# Editing a nanobody against an HPt domain-containing protein

The target is an HPt domain-containing protein from Pseudomonadota.

Target sequence: MDEILVDWDEFRATRTQLGAAFVRILGYFREDGTKSVAAIEEAMRARDPRGLVMPAHTLKSEARQFGGEKLGALAEDIEMFARHCVESQTSPDEYLPRVVALRPLFEQTLAALEREANPLVQRRPATFGRAVGY

Starting nanobody (VHH), numbered sequentially: QVQLQESGGGLVQPGGSLRLSCAASGRISGIDVMSWFRQAPGKEREFVATALSIGGVTFYADSVQGRFTVSRDNAKNTVYLQMNSLKPEDTAVYYCAIDDLSSRRKLYRYWGQGTQVTVSS

Predicted structure:
Amino acid sequence: MDEILVDWDEFRATRTQLGAAFVRILGYFREDGTKSVAAIEEAMRARDPRGLVMPAHTLKSEARQFGGEKLGALAEDIEMFARHCVESQTSPDEYLPRVVALRPLFEQTLAALEREANPLVQRRPATFGRAVGY
Amino acid sequence: QVQLQESGGGLVQPGGSLRLSCAASGRISGIDVMSWFRQAPGKEREFVATALSIGGVTFYADSVQGRFTVSRDNAKNTVYLQMNSLKPEDTAVYYCAIDDLSSRRKLYRYWGQGTQVTVSS
């Protein structure tokens, strides 16, 4: 509720910055984000807070590069919680529901980014209802 | 603001069944997690079961696996807990909670007031 799914101003800034490479780098995010989510899920199954840290950190940074604010915020929360568990030698169990929610949020975020990036994908009719400038 | 109200608690014999409901009112957008917790007298609150708003994803505490089933009706913003093969150790106040994934310091921002379940012969 506090975080938007995507900051489209940030998305457009990144698209301008990356130019011709933008679509390729977004494709790397699909691949890397999929791996990061899987690694987080596996570390949680193993009750391994140390194993949560790097994939959560990576996902946080990559999501925010494209304006994926809600995903980035959740990944950051998981990273910081995992670091606390490592320092305190405590179980990560209480974050299991958030880890389980991570994959649907990643898929929702990625679908939104790819829809906006891919000119061959038919846009929603709501774009003419949003035909005001940003 | 989300408000949660549990119902369906009561007194039941060991081996019996009970169905709890938790209705959420107020605005929740996007993905959320609705969960059941319970607290027995003199004990800390413990996790029971969870259901995500999408994907049909559910999971359970080991102590209730196979006996309890959580489900949700997203159109009504309501989560249910079907409790079968009830045991005296299931006696507790059952709480519904929802996590909208927004609080960095608190997992479950919204809590119901609880419903009492008593399993006694």

All structures, and all verdicts on whether an edit helped, harmed or maintained binding, came from computation rather than measurement.

## Trial 1: R104Y

With R104Y in CDR3, the modelled interface improved. The binder's Arg104 had formed a salt bridge with target Glu76, but lay near the similarly charged Arg64. Tyrosine instead rested against target Met80 and Phe81, while binder Leu101 shifted from Ala101 to Arg98 of the target. An aromatic ring on a nonpolar patch probably offered more than a salt bridge offset by repulsion. This variant became the working design.

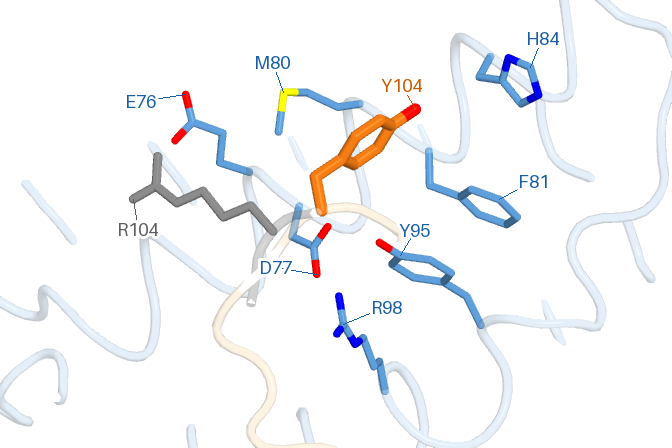
R104Y near target Glu76, Met80 and Phe81, with the old side chain gray, the new one orange and target residues blue. Each close-up shows one of several predicted models, with close polar atoms joined by dashes; the description keeps to bonds found in a majority of the models.

## Trial 2: K106R

The CDR3 edit K106R was expected to give a much weaker binder. Lys106 had only grazed target Arg98, and the variant could not be placed reliably on the target. So slight a contact did not explain the loss. Lysine stayed.

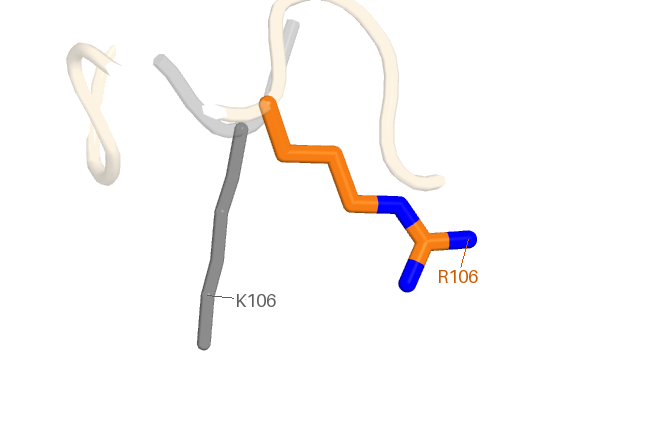
K106R overlaid on the earlier pose, with no target residue near enough to draw.

## Trial 3: L107Y

L107Y, also in CDR3, made the modelled interface deteriorate sharply. Leu107 had nestled against target Glu94, Tyr95 and Arg98, whereas tyrosine left the binding arrangement uncertain. Its long, rigid ring may not have fitted the space leucine filled. The edit was dropped.

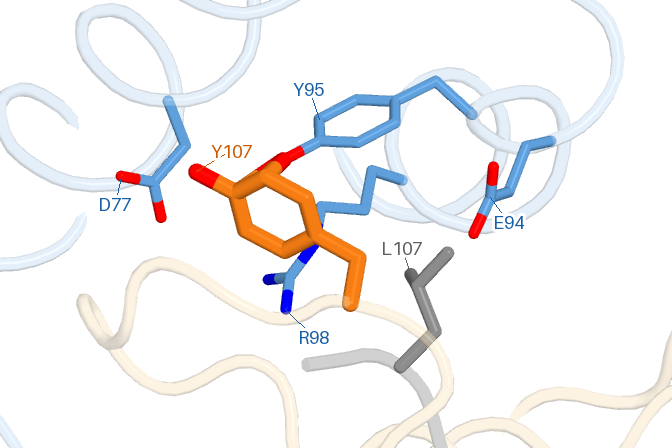
L107Y beside target Glu94, Tyr95 and Arg98.

## Trial 4: L52Y

A far weaker binder was predicted for L52Y in CDR2. Leu52 had lain against target Val100 and Ala101, and no dependable complex emerged with tyrosine. These small helical side chains plausibly let the binder approach too closely to accommodate a ring. The working design was unchanged.

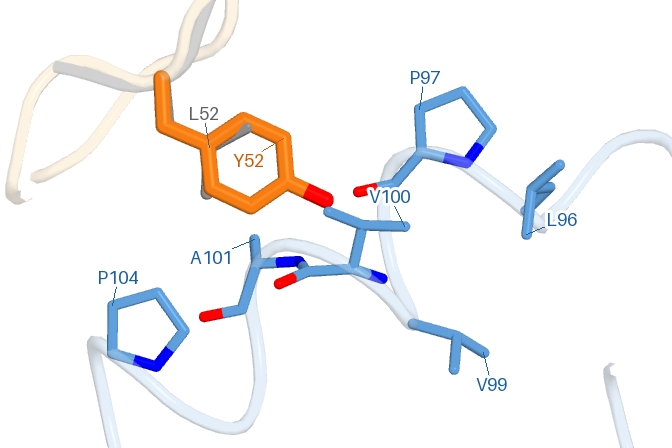
L52Y superimposed on the earlier pose near target Pro97, Val100 and Ala101.

## Trial 5: G30S

G30S in CDR1 was expected to weaken binding. Neither glycine nor serine touched the target consistently, but the neighbouring binder Ser29 lost its hydrogen bond to target Asp2. Glycine permits backbone angles that other residues disfavor, so the edit may have reshaped the loop. Gly30 was retained.

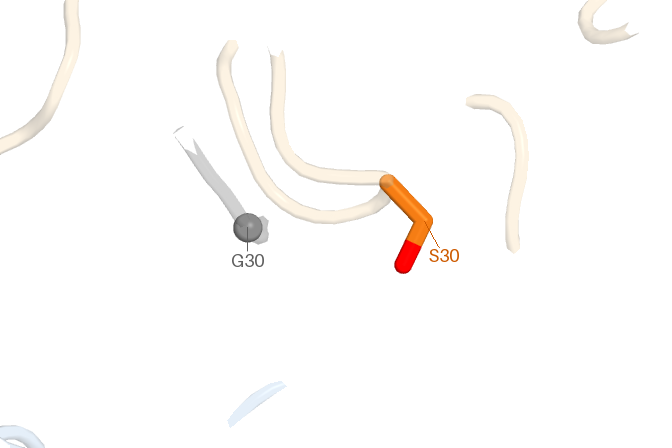
G30S with the old binder laid onto the new pose and no target residue within drawing range.

## Trial 6: S103R

The modelled interface deteriorated greatly with S103R in CDR3. Ser103 had made a backbone hydrogen bond with target Arg98. Arginine instead reached target Ala73 and formed a salt bridge with Glu3, but came close to the positive Arg64.

Binder Ser102 took over the bond to Arg98, and Leu101 regained target Ala101. However, binder Tyr104 lost target Met80, and Ser29 lost its bond to Asp2. Repulsion and a rearranged loop probably outweighed the gains, and the edit was discarded.

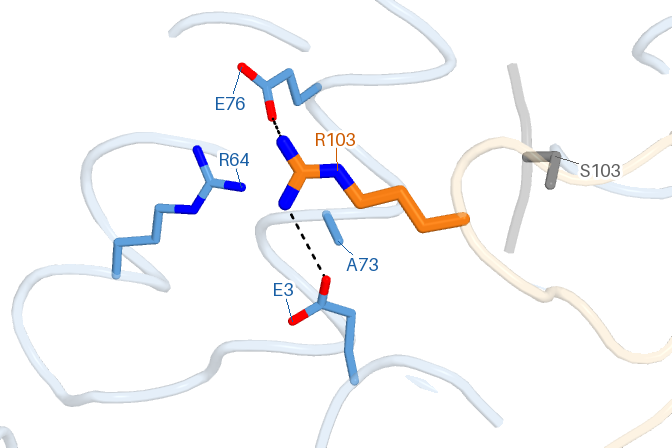
S103R among target Glu3, Arg64, Ala73 and Glu76.

## Trial 7: F59Y

F59Y in CDR2 left predicted binding essentially unchanged. Phe59 had touched target Leu96, while tyrosine lay against Pro97 and Val100. One nonpolar contact area seemed to have been traded for another, with no evident benefit from the hydroxyl. The working design kept phenylalanine.

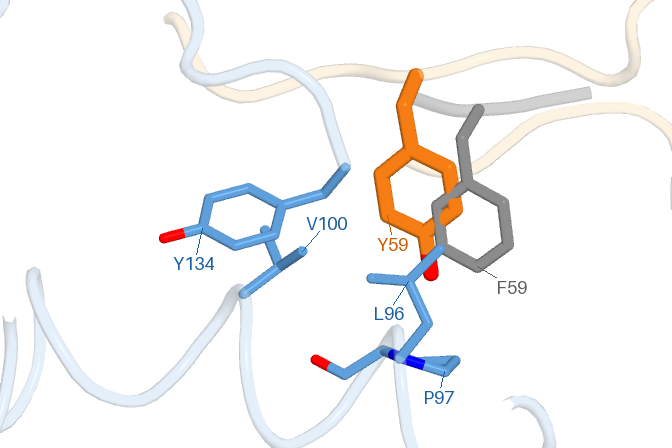
F59Y alongside target Leu96, Pro97 and Val100.

## Trial 8: L101F

The CDR3 edit L101F was expected to produce a stronger binder. Leucine had leaned on target Arg98; phenylalanine kept that contact and extended to Leu74 and Ala101. Binder Ile54 also gained contact with target Gln108. The broader ring probably filled this largely nonpolar site better, and it joined the working design.

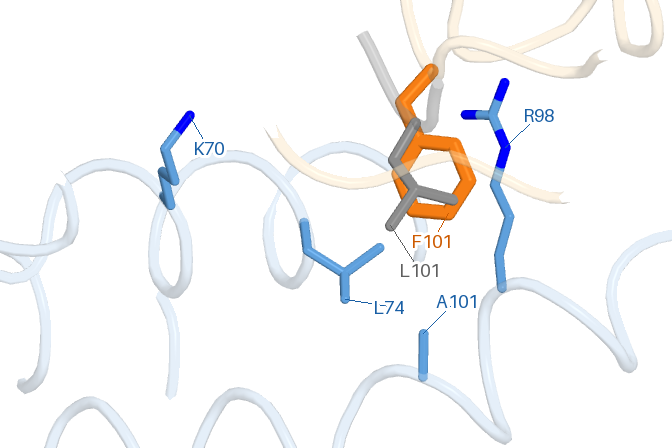
L101F near target Leu74, Arg98 and Ala101.

## Trial 9: L107F

Predicted binding fell steeply with L107F. Leucine's contacts with target Glu94, Tyr95 and Arg98 gave way to a complex that could not be modelled convincingly. Since tyrosine had fared similarly, the aromatic ring itself, rather than a hydroxyl, was the likely difficulty. Leu107 remained.

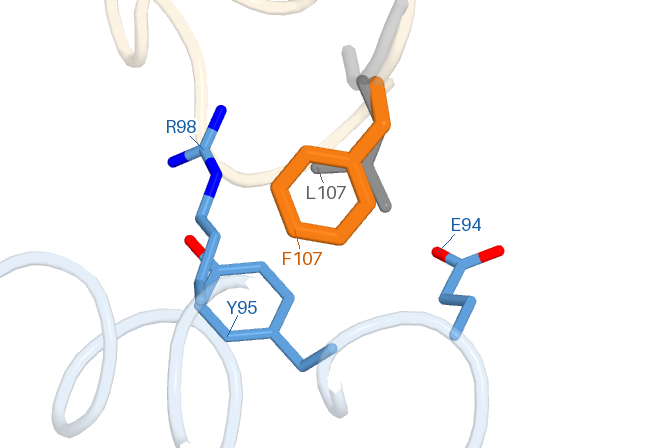
L107F overlaid on the earlier pose beside target Glu94, Tyr95 and Arg98.

## Trial 10: F101D

F101D was expected to make a much weaker binder. Phenylalanine had covered target Leu74, Arg98 and Ala101, but aspartate yielded no trustworthy binding position. Although it might have paired with Arg98, it removed nonpolar surface and introduced a charge that would be costly to bury. That probably explained the result, and Phe101 was kept.

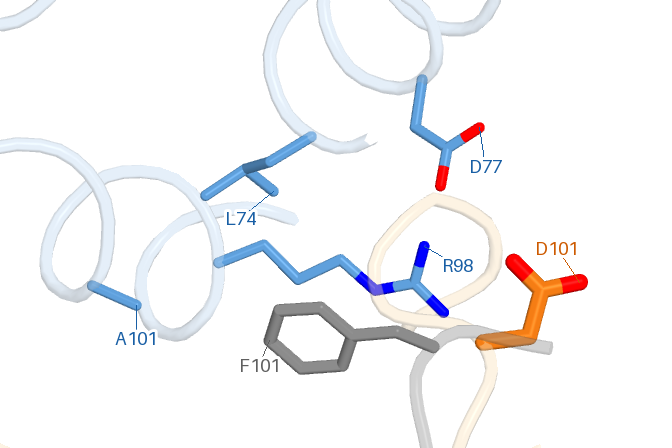
F101D placed on the earlier pose among target Leu74, Asp77, Arg98 and Ala101.

## Trial 11: Y104F

With Y104F, the modelled interface deteriorated markedly. Both rings lay against target Asp77, Met80 and Phe81, but only tyrosine made a backbone hydrogen bond with target Tyr95. Because the residues differ only by a hydroxyl, that group probably anchored the ring through this bond. Tyrosine stayed in the working design.

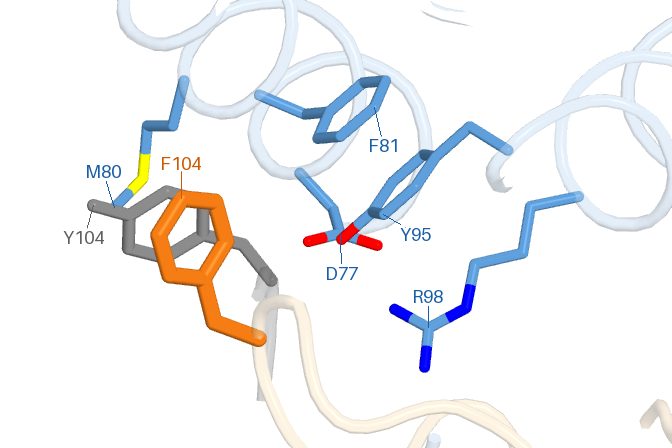
Y104F near target Asp77, Met80, Phe81 and Tyr95.

## Trial 12: I54L

A weaker binder was predicted for I54L in CDR2. Isoleucine had contacted target Ala101, Pro104, Leu105 and Gln108, and leucine kept all but Ala101. Binder Ile31, Val33 and Val57 also lost contact with target Leu105, Pro97 and Val100, respectively. Moving the side chain's branch point apparently disturbed the fit along this face. The edit was not adopted.

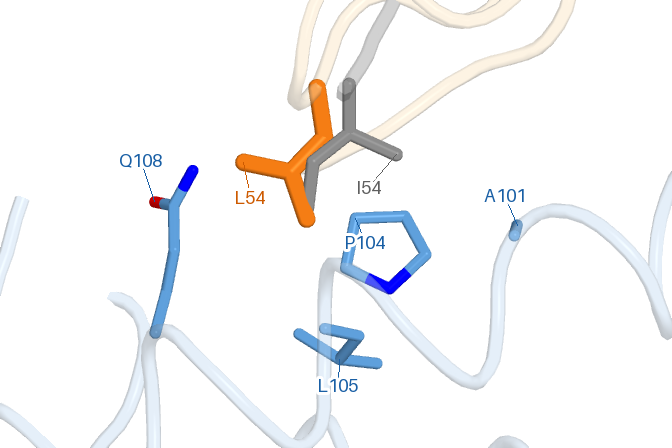
I54L against target Ala101, Pro104, Leu105 and Gln108.

## Trial 13: L52T

L52T improved the modelled interface. Threonine preserved leucine's contacts with target Val100 and Ala101, and binder Val57 now reached target Pro104. Taken with the poor result for tyrosine, this suggested that a compact residue let CDR2 settle more snugly against the helix. Thr52 was carried forward.

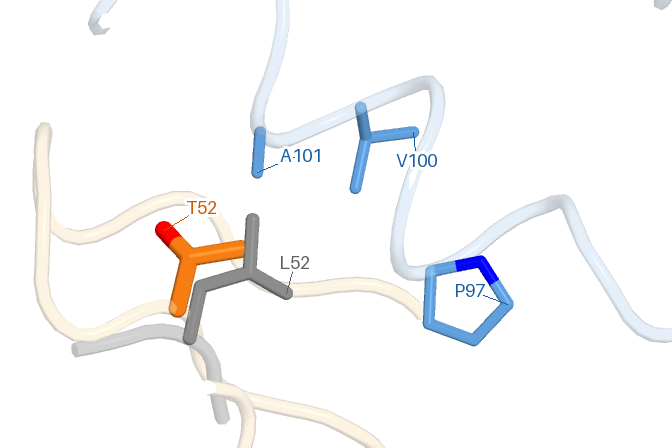
L52T beside target Pro97, Val100 and Ala101.

## Trial 14: I54A

The edit I54A was expected to weaken binding severely. Ile54 had spanned target Pro104, Leu105 and Gln108, and with alanine the binder's placement became uncertain. A lone methyl group probably could not cover this patch. Together with the leucine result, this implied that both size and shape mattered, and isoleucine was retained.

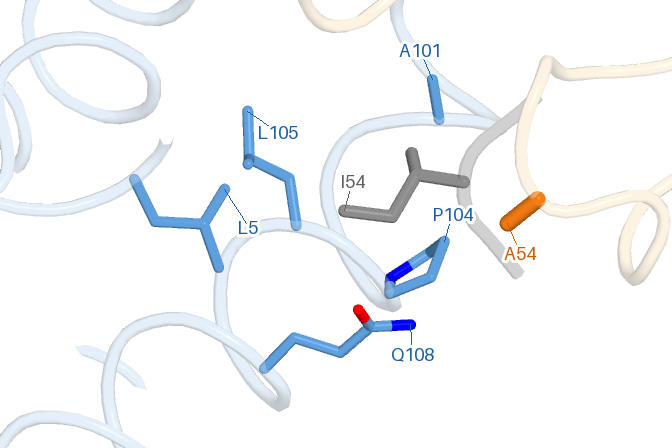
I54A superimposed on the earlier pose near target Pro104, Leu105 and Gln108.

## Trial 15: T50S

The modelled interface held roughly steady with T50S in CDR2. Threonine had rested on target Pro97, which serine only brushed. The missing methyl group thus seemed to contribute little. With nothing gained, the working design kept Thr50.

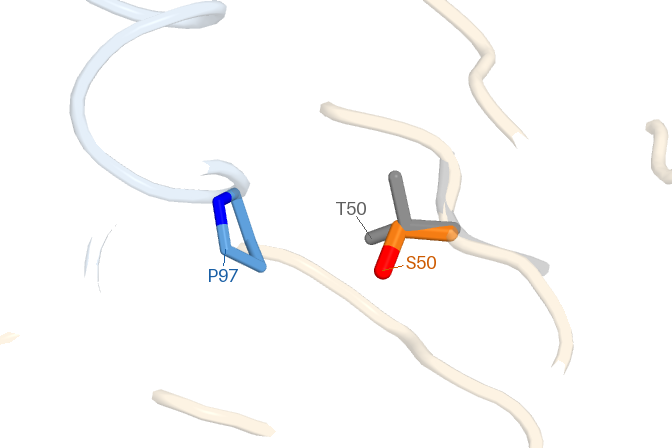
T50S next to target Pro97.

## Trial 16: F59L

With F59L, the nanobody was expected to be a stronger binder. Phenylalanine had touched target Leu96, whereas leucine engaged both Leu96 and Pro97. A branched aliphatic side chain may have followed this surface better than the flat rings of phenylalanine or tyrosine. The edit entered the working design.

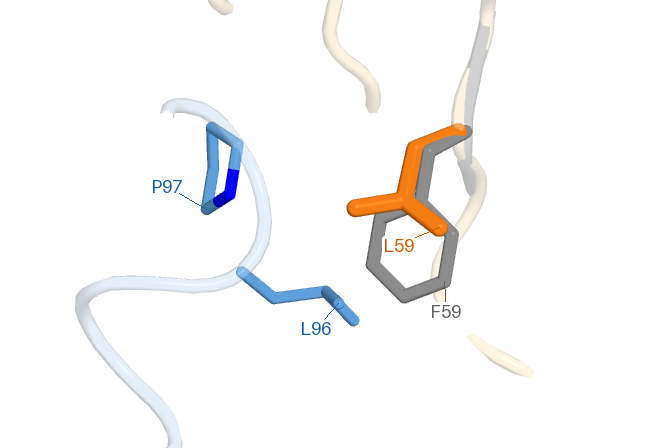
F59L against target Leu96 and Pro97.

## Trial 17: R105N

R105N in CDR3 made no appreciable difference to predicted binding. Arginine had lain against target His84, while asparagine made no lasting contact. The His84 contact therefore appeared dispensable, but removing it brought no advantage, and Arg105 stayed.

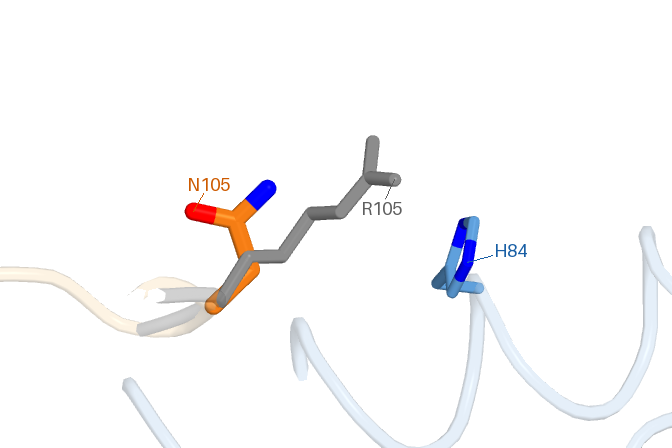
R105N near target His84.

## What the predictions favor against this target

The best design carried L52T+F59L+L101F+R104Y. It was expected to be a much stronger binder than the starting nanobody, and its interface was modelled with confidence.

Final sequence: QVQLQESGGGLVQPGGSLRLSCAASGRISGIDVMSWFRQAPGKEREFVATATSIGGVTLYADSVQGRFTVSRDNAKNTVYLQMNSLKPEDTAVYYCAIDDFSSYRKLYRYWGQGTQVTVSS

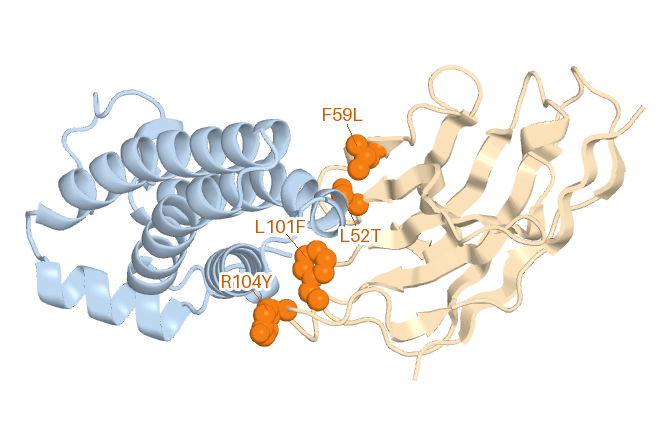
The final complex, with the target pale blue, the binder pale orange and side chains differing from the start as orange spheres.

In CDR3, the predictions favored aromatic residues at binder positions 101 and 104. Phe101 covered target Leu74 and Arg98, while Tyr104 lay across Asp77, Met80 and Phe81 and hydrogen-bonded with Tyr95. Position 107 favored leucine against target Glu94, Tyr95 and Arg98. Target Arg98 also made a backbone hydrogen bond with binder Ser103 and a salt bridge with Asp99, although Asp99 was never varied.

In CDR2, the predictions favored side chains closely matched to the target's mostly nonpolar helical surface: a compact threonine at 52 against Ala101, isoleucine at 54 across Pro104, Leu105 and Gln108, and leucine at 59 against Leu96 and Pro97. Binder positions 50 and 105 tolerated the smaller residues tried.

The modelled outcomes argued against aromatic rings at binder position 107, tyrosine at 52, aspartate at 101, arginine at 103, losing the hydroxyl at 104, and shortening or rebranching Ile54. They also favored leaving Gly30 and Lys106 alone, even though these residues had little or no contact with the target.